Mutating a minibinder against bbp_491

The target is bbp_491, a UPF0301 protein from Buchnera aphidicola subsp. Baizongia pistaciae. Its binding site combines a largely hydrophobic, helical stretch near the C-terminus with neighbouring strands and loops.

Target sequence: MIINFKNHFLIAMPGLKDPLFKNSVIYMCKHDNNGAMGIIINKKIKNLTIQKILHQLKINIKSSNTLDFKNPVIIGGPILEDRGFILHTFKKKFTTSTHISNDLSITTSRDILEYIANLNNPKNILMALGHCIWKQHQLEQEIAKNIWLTTPADIDIIFNTPISEKWKKSMYSIGIMNILQLTSEIGHA

Starting minibinder, 80 residues: MKFSEQGLTTAEQHYEAMKEKLRSEVGEYEPRERVEEAIDGLEGYYEKAKGDPVLEALFRMNLDAVVEYLDEALERRRRQ

Modelled complex:
């Protein structure tokens, strides 16, 4: 059976040591015969928030907006690190939006930022700069090398779980964290 | 959901093999209570996957990765 990993998490196994991908959780936005595309969801960009992005783009924030503008912007991956990708649950259609699932869309156009700035209490927004790309067959080969665990995506982990807790919560959600903890203790005889 | 043929499925075989590995190989180094807690989590995961071919495939693939990780950890313990 060939599995399509669109709308799944890739969860880095503890042995993955690459500085960018160590302990990462990646949300998979696209997977087809030509490759795959995903967004890291748990690596913050130091000192960059949604508020700072809106200010840099000269987008006025409605005074009744209650968004915590200190929410960090995420390192989405090493490709196009200056390009914004916004994962969200809005039902409104934006200029460059792609529906990934019934509940989730990814938008890359400025109009979503203007929309967010004018809401009273915007929720379920994750902004990343950059993304991950896998060439044809590359994702499948990486999974076969046992460097990623995979599971269907969980909206609560995307939007309601602190960045520092997303990896651990993803491992608990598939019921193997206690097994991994045994391996840590095995090494500390 | 289809009824399985008589005997074990591939996901069921992975599940049973992992339980045995935890109780025997890991159990040489860890308290039984800790091992059984891990098995409880594994059982919950298997029950969610059981009967759905896609979730069973993910279960098998994930357990293959966990087995490799366990083997590396056990090897480190034996070298100490």
């Amino acid at each position: 059976m060939i599995i399509n990993f669109k709308n799944h998490f890739l969860i880095a196994m503890p042995g993955l040591k690459d500085p960018l991908f160590k302990n990462s959780v990646i949300y998979m936005c696209k997977h087809d015969n030509n490759g795959a595309m995903g967004i890291i969801i748990n690596k913050k960009i130091k000192n960059l928030t949604i508020q700072k992005i809106l200010h840099q783009l000269k987008i006025n924030i409605k005074s009744s907006n209650t968004l915590d503008f200190k929410n960090p912007v995420i390192i989405g991956g090493p490709i196009l690190e200056d390009r914004g990708f916004i994962l969200h649950t809005f039902k409104k259609k934006f200029t460059t939006s792609t529906h990934i699932s019934n509940d989730l869309s990814i938008t890359t156009s400025r109009d979503i930022l203007e929309y967010i700035a004018n809401l009273n209490n915007p929720k379920n927004i994750l902004m990343a700069l950059g993304h991950c790309i896998w060439k044809q067959h590359q994702l499948e080969q990486e999974i076969a090398k046992n460097i990623w665990l995979t599971t269907p995506a969980d909206i609560d982990i995307i939007f309601n779980t602190p960045i520092s807790e997303k990896w651990k919560k993803s491992m608990y959600s598939i019921g193997i964290m206690n097994i991994l903890q045994l391996t840590s203790e095995i090494g500390h005889a | 959901m289809k009824f399985s043929e008589q005997g074990l499925t591939t996901a069921e075989q992975h599940y049973e093999a992992m339980k045995e590995k935890l109780r025997s190989e890991v159990g040489e180094y860890e308290p039984r209570e800790r091992v059984e807690e891990a098995i409880d989590g594994l059982e919950g995961y298997y029950e969610k996957a059981k009967g759905d071919p896609v979730l069973e495939a993910l279960f098998r693939m994930n357990l293959d990765a966990v087995v490799e990780y366990l083997d590396e950890a056990l090897e480190r313990r034996r070298r100490q």

Each trial mutates the template, meaning the best binder so far. All structures and binding outcomes here are computed predictions, not measurements.

1. Binder Q80 ends the chain and has no lasting contact with the target. Does Q80H weaken or strengthen the binder's grip? Prediction: neither, the modelled grip is essentially unchanged. Histidine finds no steady partner either, which probably explains the tie. The starting design remains the template.

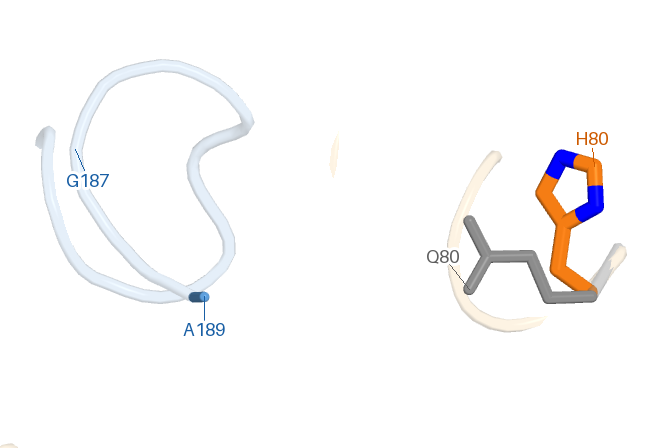
Q80H near target G187 and A189, with the old side chain gray, the new one orange and target residues blue. The close-ups each come from a single predicted structure, whose polar contacts are dashed; the text follows the consensus of the predictions, so the two can differ.

2. On the binder's second helix, E37 grazes target N178, A38 rests against N178, I179 and L182, and Y45 covers I174 and I176. Would you expect E37K+A38W+Y45V to destabilise the complex? Prediction: yes, it is likely destabilised. The tryptophan hydrogen-bonds to the backbone of target G175, but the binder shifts and its L22, V26 and L42 lose hydrophobic contacts. The large ring may act as a wedge, though the three mutations cannot be separated here.

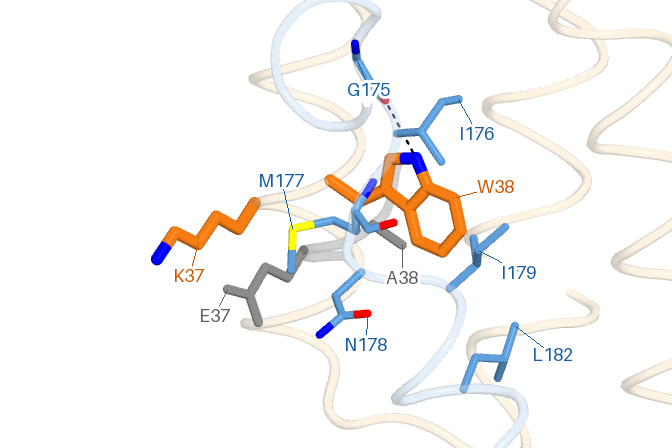
A38W and E37K beside target G175 through I179 and L182.

3. Binder R34 touches target L182, Y45 meets I174 and I176, and Y69 lies against M13, P14 and L180. How would R34N+Y45F+Y69I change the interaction? Prediction: it likely wouldn't change it. Phenylalanine keeps target I174, while isoleucine keeps M13 and trades P14 and L180 for T183. Gains and losses may cancel, and the template stays.

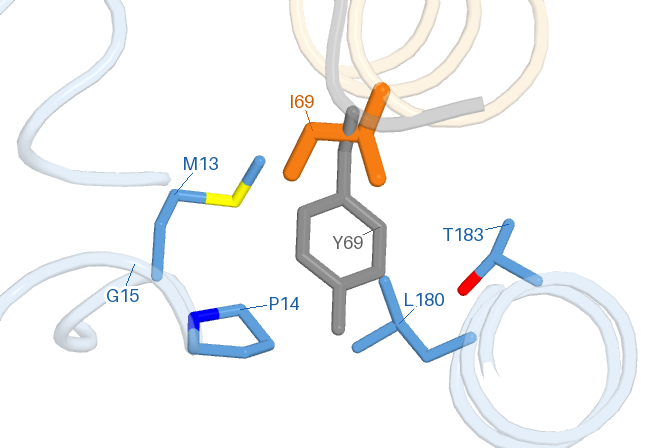
Y69I with target M13, P14, L180 and T183.

4. Binder L58 nestles against target I3 and P152, while R34 meets L182 and Y45 meets I174 and I176. Is it true that R34K+Y45L+L58Q binds more poorly than the template? Prediction: yes, binding is expected to be far weaker. Glutamine hydrogen-bonds to target H8 and T150 but gives up both of leucine's partners. Those bonds may not repay the lost hydrophobic packing, although the other mutations could contribute.

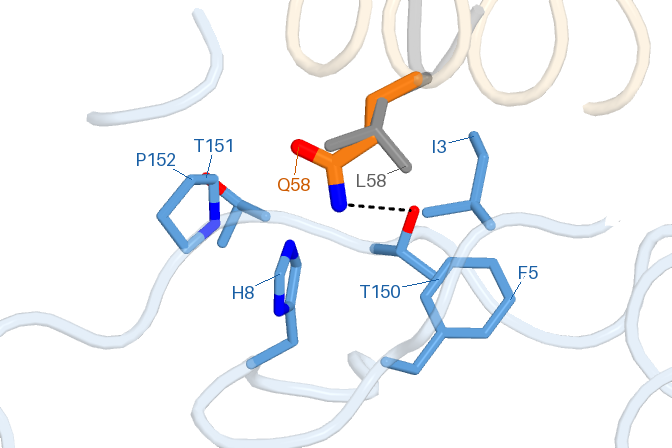
L58Q among target I3, H8, T150 and P152.

5. Binder V66, on the third helix, only brushes target M13, I176 and I179. What does V66F do to complex formation? Prediction: formation is strongly disfavoured. The ring reaches target I179 and L180, but binder A38, L42 and Y45 each lose a contact. Its bulk seems to disturb how the second helix sits.

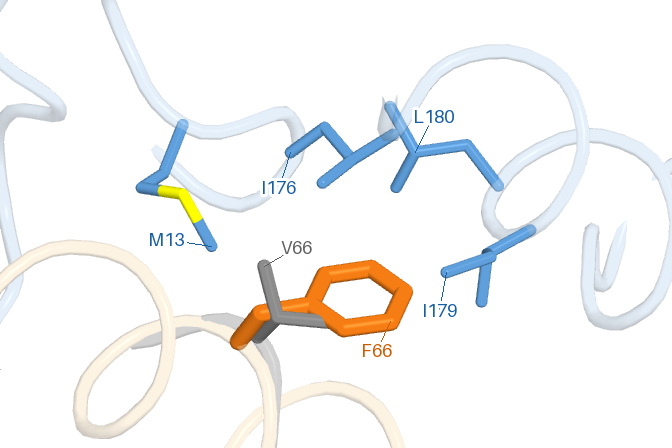
V66F with target M13, I176, I179 and L180.

6. Binder Y45 covers target I174 and I176, D64 skims N146, and Y69 meets M13, P14 and L180. Does Y45Q+D64T+Y69M loosen or tighten the grip? Prediction: it tightens the modelled grip. Glutamine hydrogen-bonds to the backbone of target S173, and threonine has no regular partner. Methionine keeps all three of Y69's partners and adds target T183, perhaps because a flexible chain follows this surface well. No single mutation can take the credit from this trial, and all three enter the template.

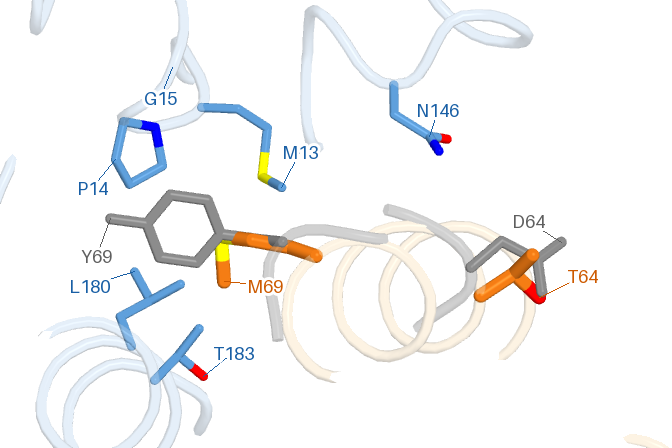
Y69M and D64T near target M13, P14, N146, L180 and T183.

7. Binder Q45 now lies along target S173, I174 and G175. Would you expect the reversal Q45Y to destabilise the complex? Prediction: no, it is likely slightly stabilised. Tyrosine touches only target I174 and forfeits the backbone hydrogen bond, suggesting that nonpolar contact is worth more here. The template becomes the starting design with D64T+Y69M.

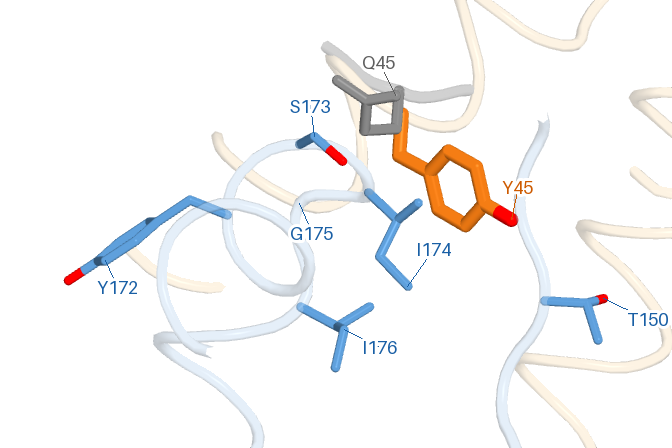
Q45Y beside target S173, I174, G175 and I176.

8. Binder V26 leans on target L182 and I186, V66 touches L149, and E68 hydrogen-bonds to N146. How would V26M+V66I+E68N change the interaction? Prediction: it would likely weaken it. Methionine and asparagine keep the old partners, while isoleucine moves to target I176. Contacts elsewhere with target N178, E185 and I186 disappear, so the added bulk may unsettle the fit.

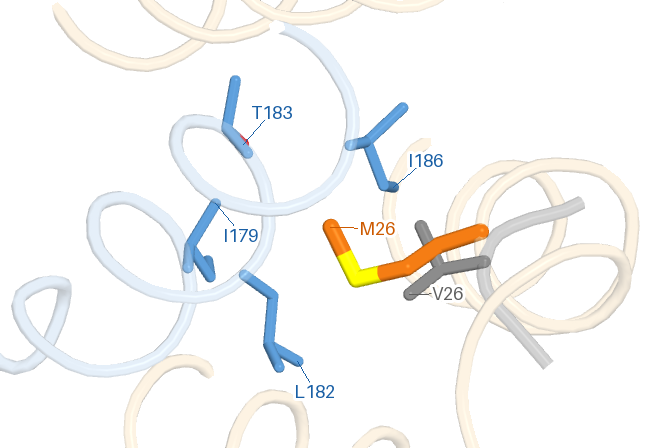
V26M with target I179, L182, T183 and I186.

9. Binder E37 touches target N178, V66 meets L149, and M69 spans M13, P14, L180 and T183. Does E37K+V66I+M69L bind more poorly than the template? Prediction: yes, weaker binding is expected. Lysine hardly reaches target N178, leucine misses L180, and isoleucine again switches to I176. V66I appears in both this setback and the previous one, which makes it a suspect without isolating it.

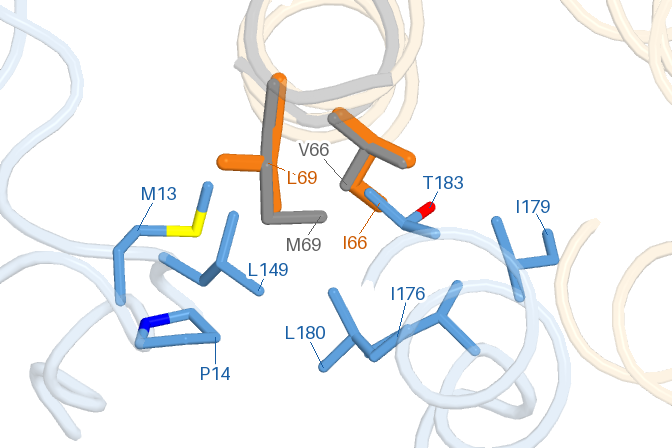
M69L and V66I among target M13, P14, L149, I176 and L180.

10. Binder Y45 rests on target I174 alone. What does Y45V do to complex formation? Prediction: formation is slightly favoured. Valine contacts target I174 and G175, although binder L42 loses its backbone hydrogen bond to G175. A compact hydrophobic group appears sufficient, which suggests that trial 2 suffered from its other mutations. Y45V joins the template.

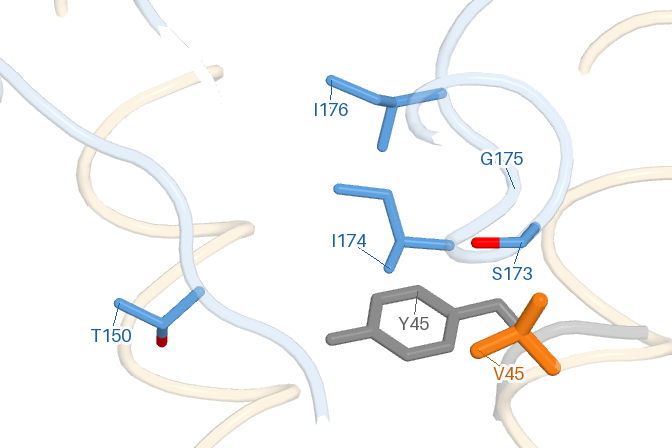
Y45V beside target I174, G175 and I176.

11. Binder E30 sits in a loop against target L182, I186 and the similarly charged E185. Does E30R weaken or strengthen the grip? Prediction: neither, the computed grip is about the same. Arginine keeps those partners and forms a salt bridge with E185. Water may screen the charges enough to make this matter little. The template keeps E30.

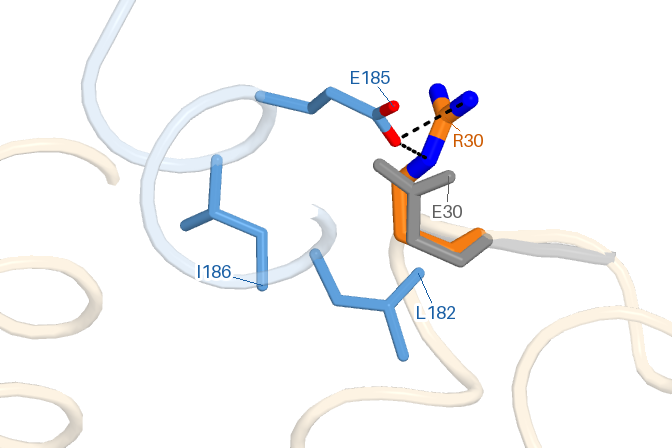
E30R with target L182, E185 and I186.

12. Binder T64 makes no persistent target contact. Would you expect T64D to destabilise the complex? Prediction: no, stability likely stays the same. The restored aspartate is equally unengaged, and T64 stays in the template. Together with trial 7, this points to Y69M as the source of the gain in trial 6.

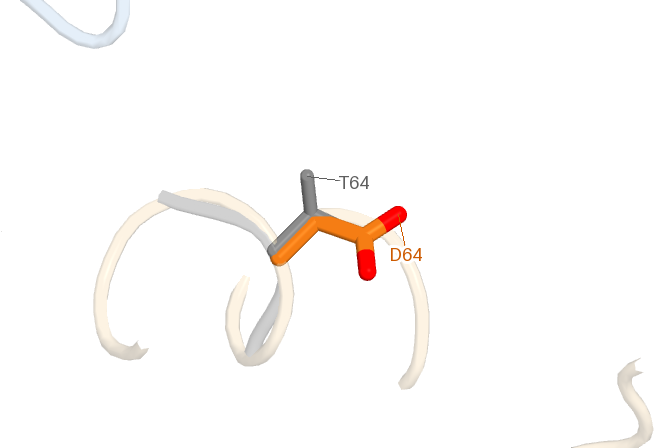
T64D, with no target residue close enough to draw.

13. Binder E37 lies just within reach of target N178. How would E37N change the interaction? Prediction: it likely wouldn't change it. Asparagine makes the same glancing contact, so the negative charge seems dispensable. The template is unchanged.

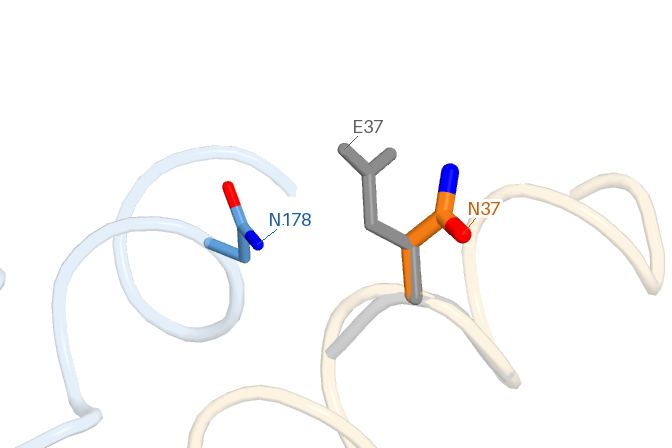
E37N near target N178.

14. Binder A38, A57 and M61 touch target N178, M1 and F5, respectively. Is A38N+A57W+M61L a poorer binder than the template? Prediction: yes, modelled binding is much weaker. Asparagine hydrogen-bonds to the backbone of target I179, tryptophan covers I3 and F5, and leucine turns to I143. Enlarging two alanines may crowd the interface, but each mutation's share is unknown.

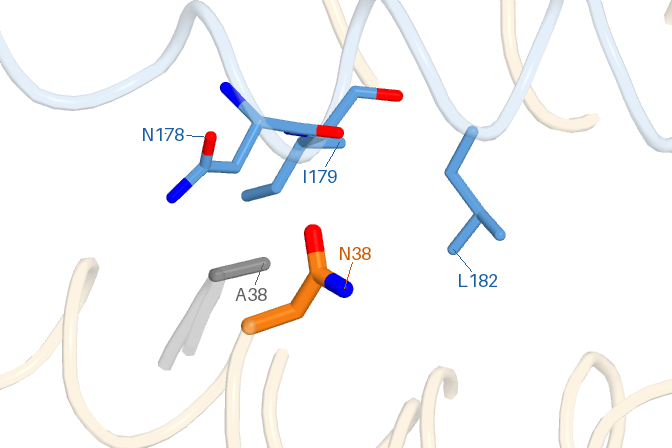
A38N with target N178, I179 and L182.

15. Binder L42 lightly touches target G175 and I179. What does L42H do to complex formation? Prediction: formation is strongly disfavoured. Histidine hydrogen-bonds to the backbone of target G175, while binder V26 loses L182 and binder E30 loses E185 and I186. A polar ring may fit badly where leucine helps seat the binder.

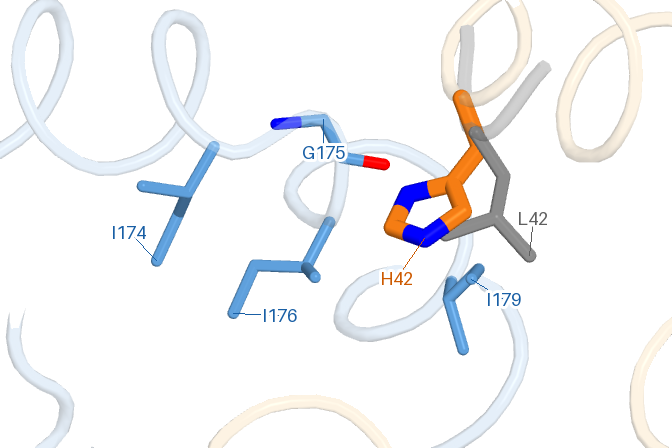
L42H beside target I174, G175, I176 and I179.

16. Binder A38 sits against target N178. Does A38V loosen or tighten the grip? Prediction: it greatly loosens the modelled grip. Valine adds target L182, but binder M18 and L22 lose I179, and binder V26 loses L182. Two extra methyl groups seem enough to push the binder's first helix away.

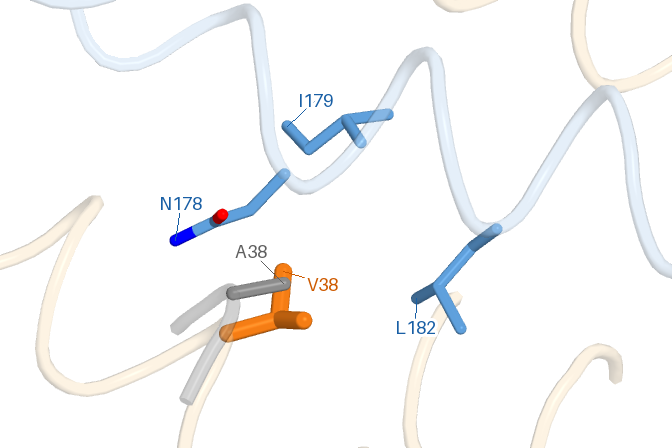
A38V with target N178, I179 and L182.

The best design is the template from trial 10, carrying Y45V+D64T+Y69M. It is predicted to bind far better than the starting design, with a confidently modelled interface.

Final sequence: MKFSEQGLTTAEQHYEAMKEKLRSEVGEYEPRERVEEAIDGLEGVYEKAKGDPVLEALFRMNLTAVVEMLDEALERRRRQ

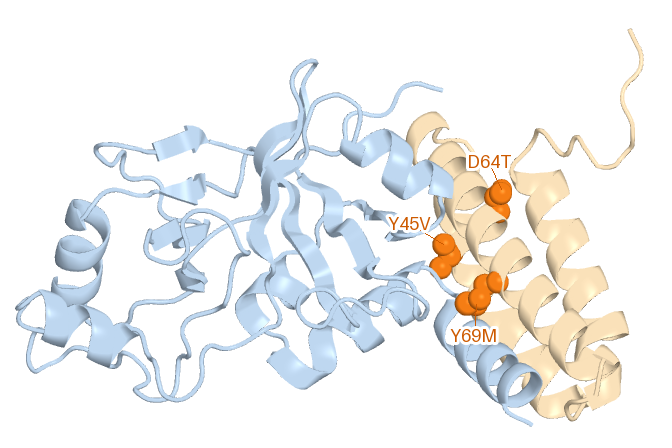
The final complex, with the target pale blue, the binder pale orange and the mutated side chains as orange spheres.

The predictions favor a broad hydrophobic face on the binder. Its M18, L22 and V26 cover target I179, L182 and I186, while its L55, L58 and M61 cover target P152, I3 and F5. Binder N62 and E68 add hydrogen bonds to the target's T150 backbone and to N146. Flexible methionine appears to suit binder position 69, spanning target M13, P14, L180 and T183, and valine has a slight edge at position 45, beside target I174.

They also favor keeping the binder's small A38 and V66 and its nonpolar L42, and probably L58. Extra bulk at 38 or 66, or polarity at those leucines, is best avoided, since a new local contact can come at the cost of packing elsewhere. Changing the charge at binder positions 30, 37 or 64 makes little predicted difference, so a close nonpolar fit looks like the better priority.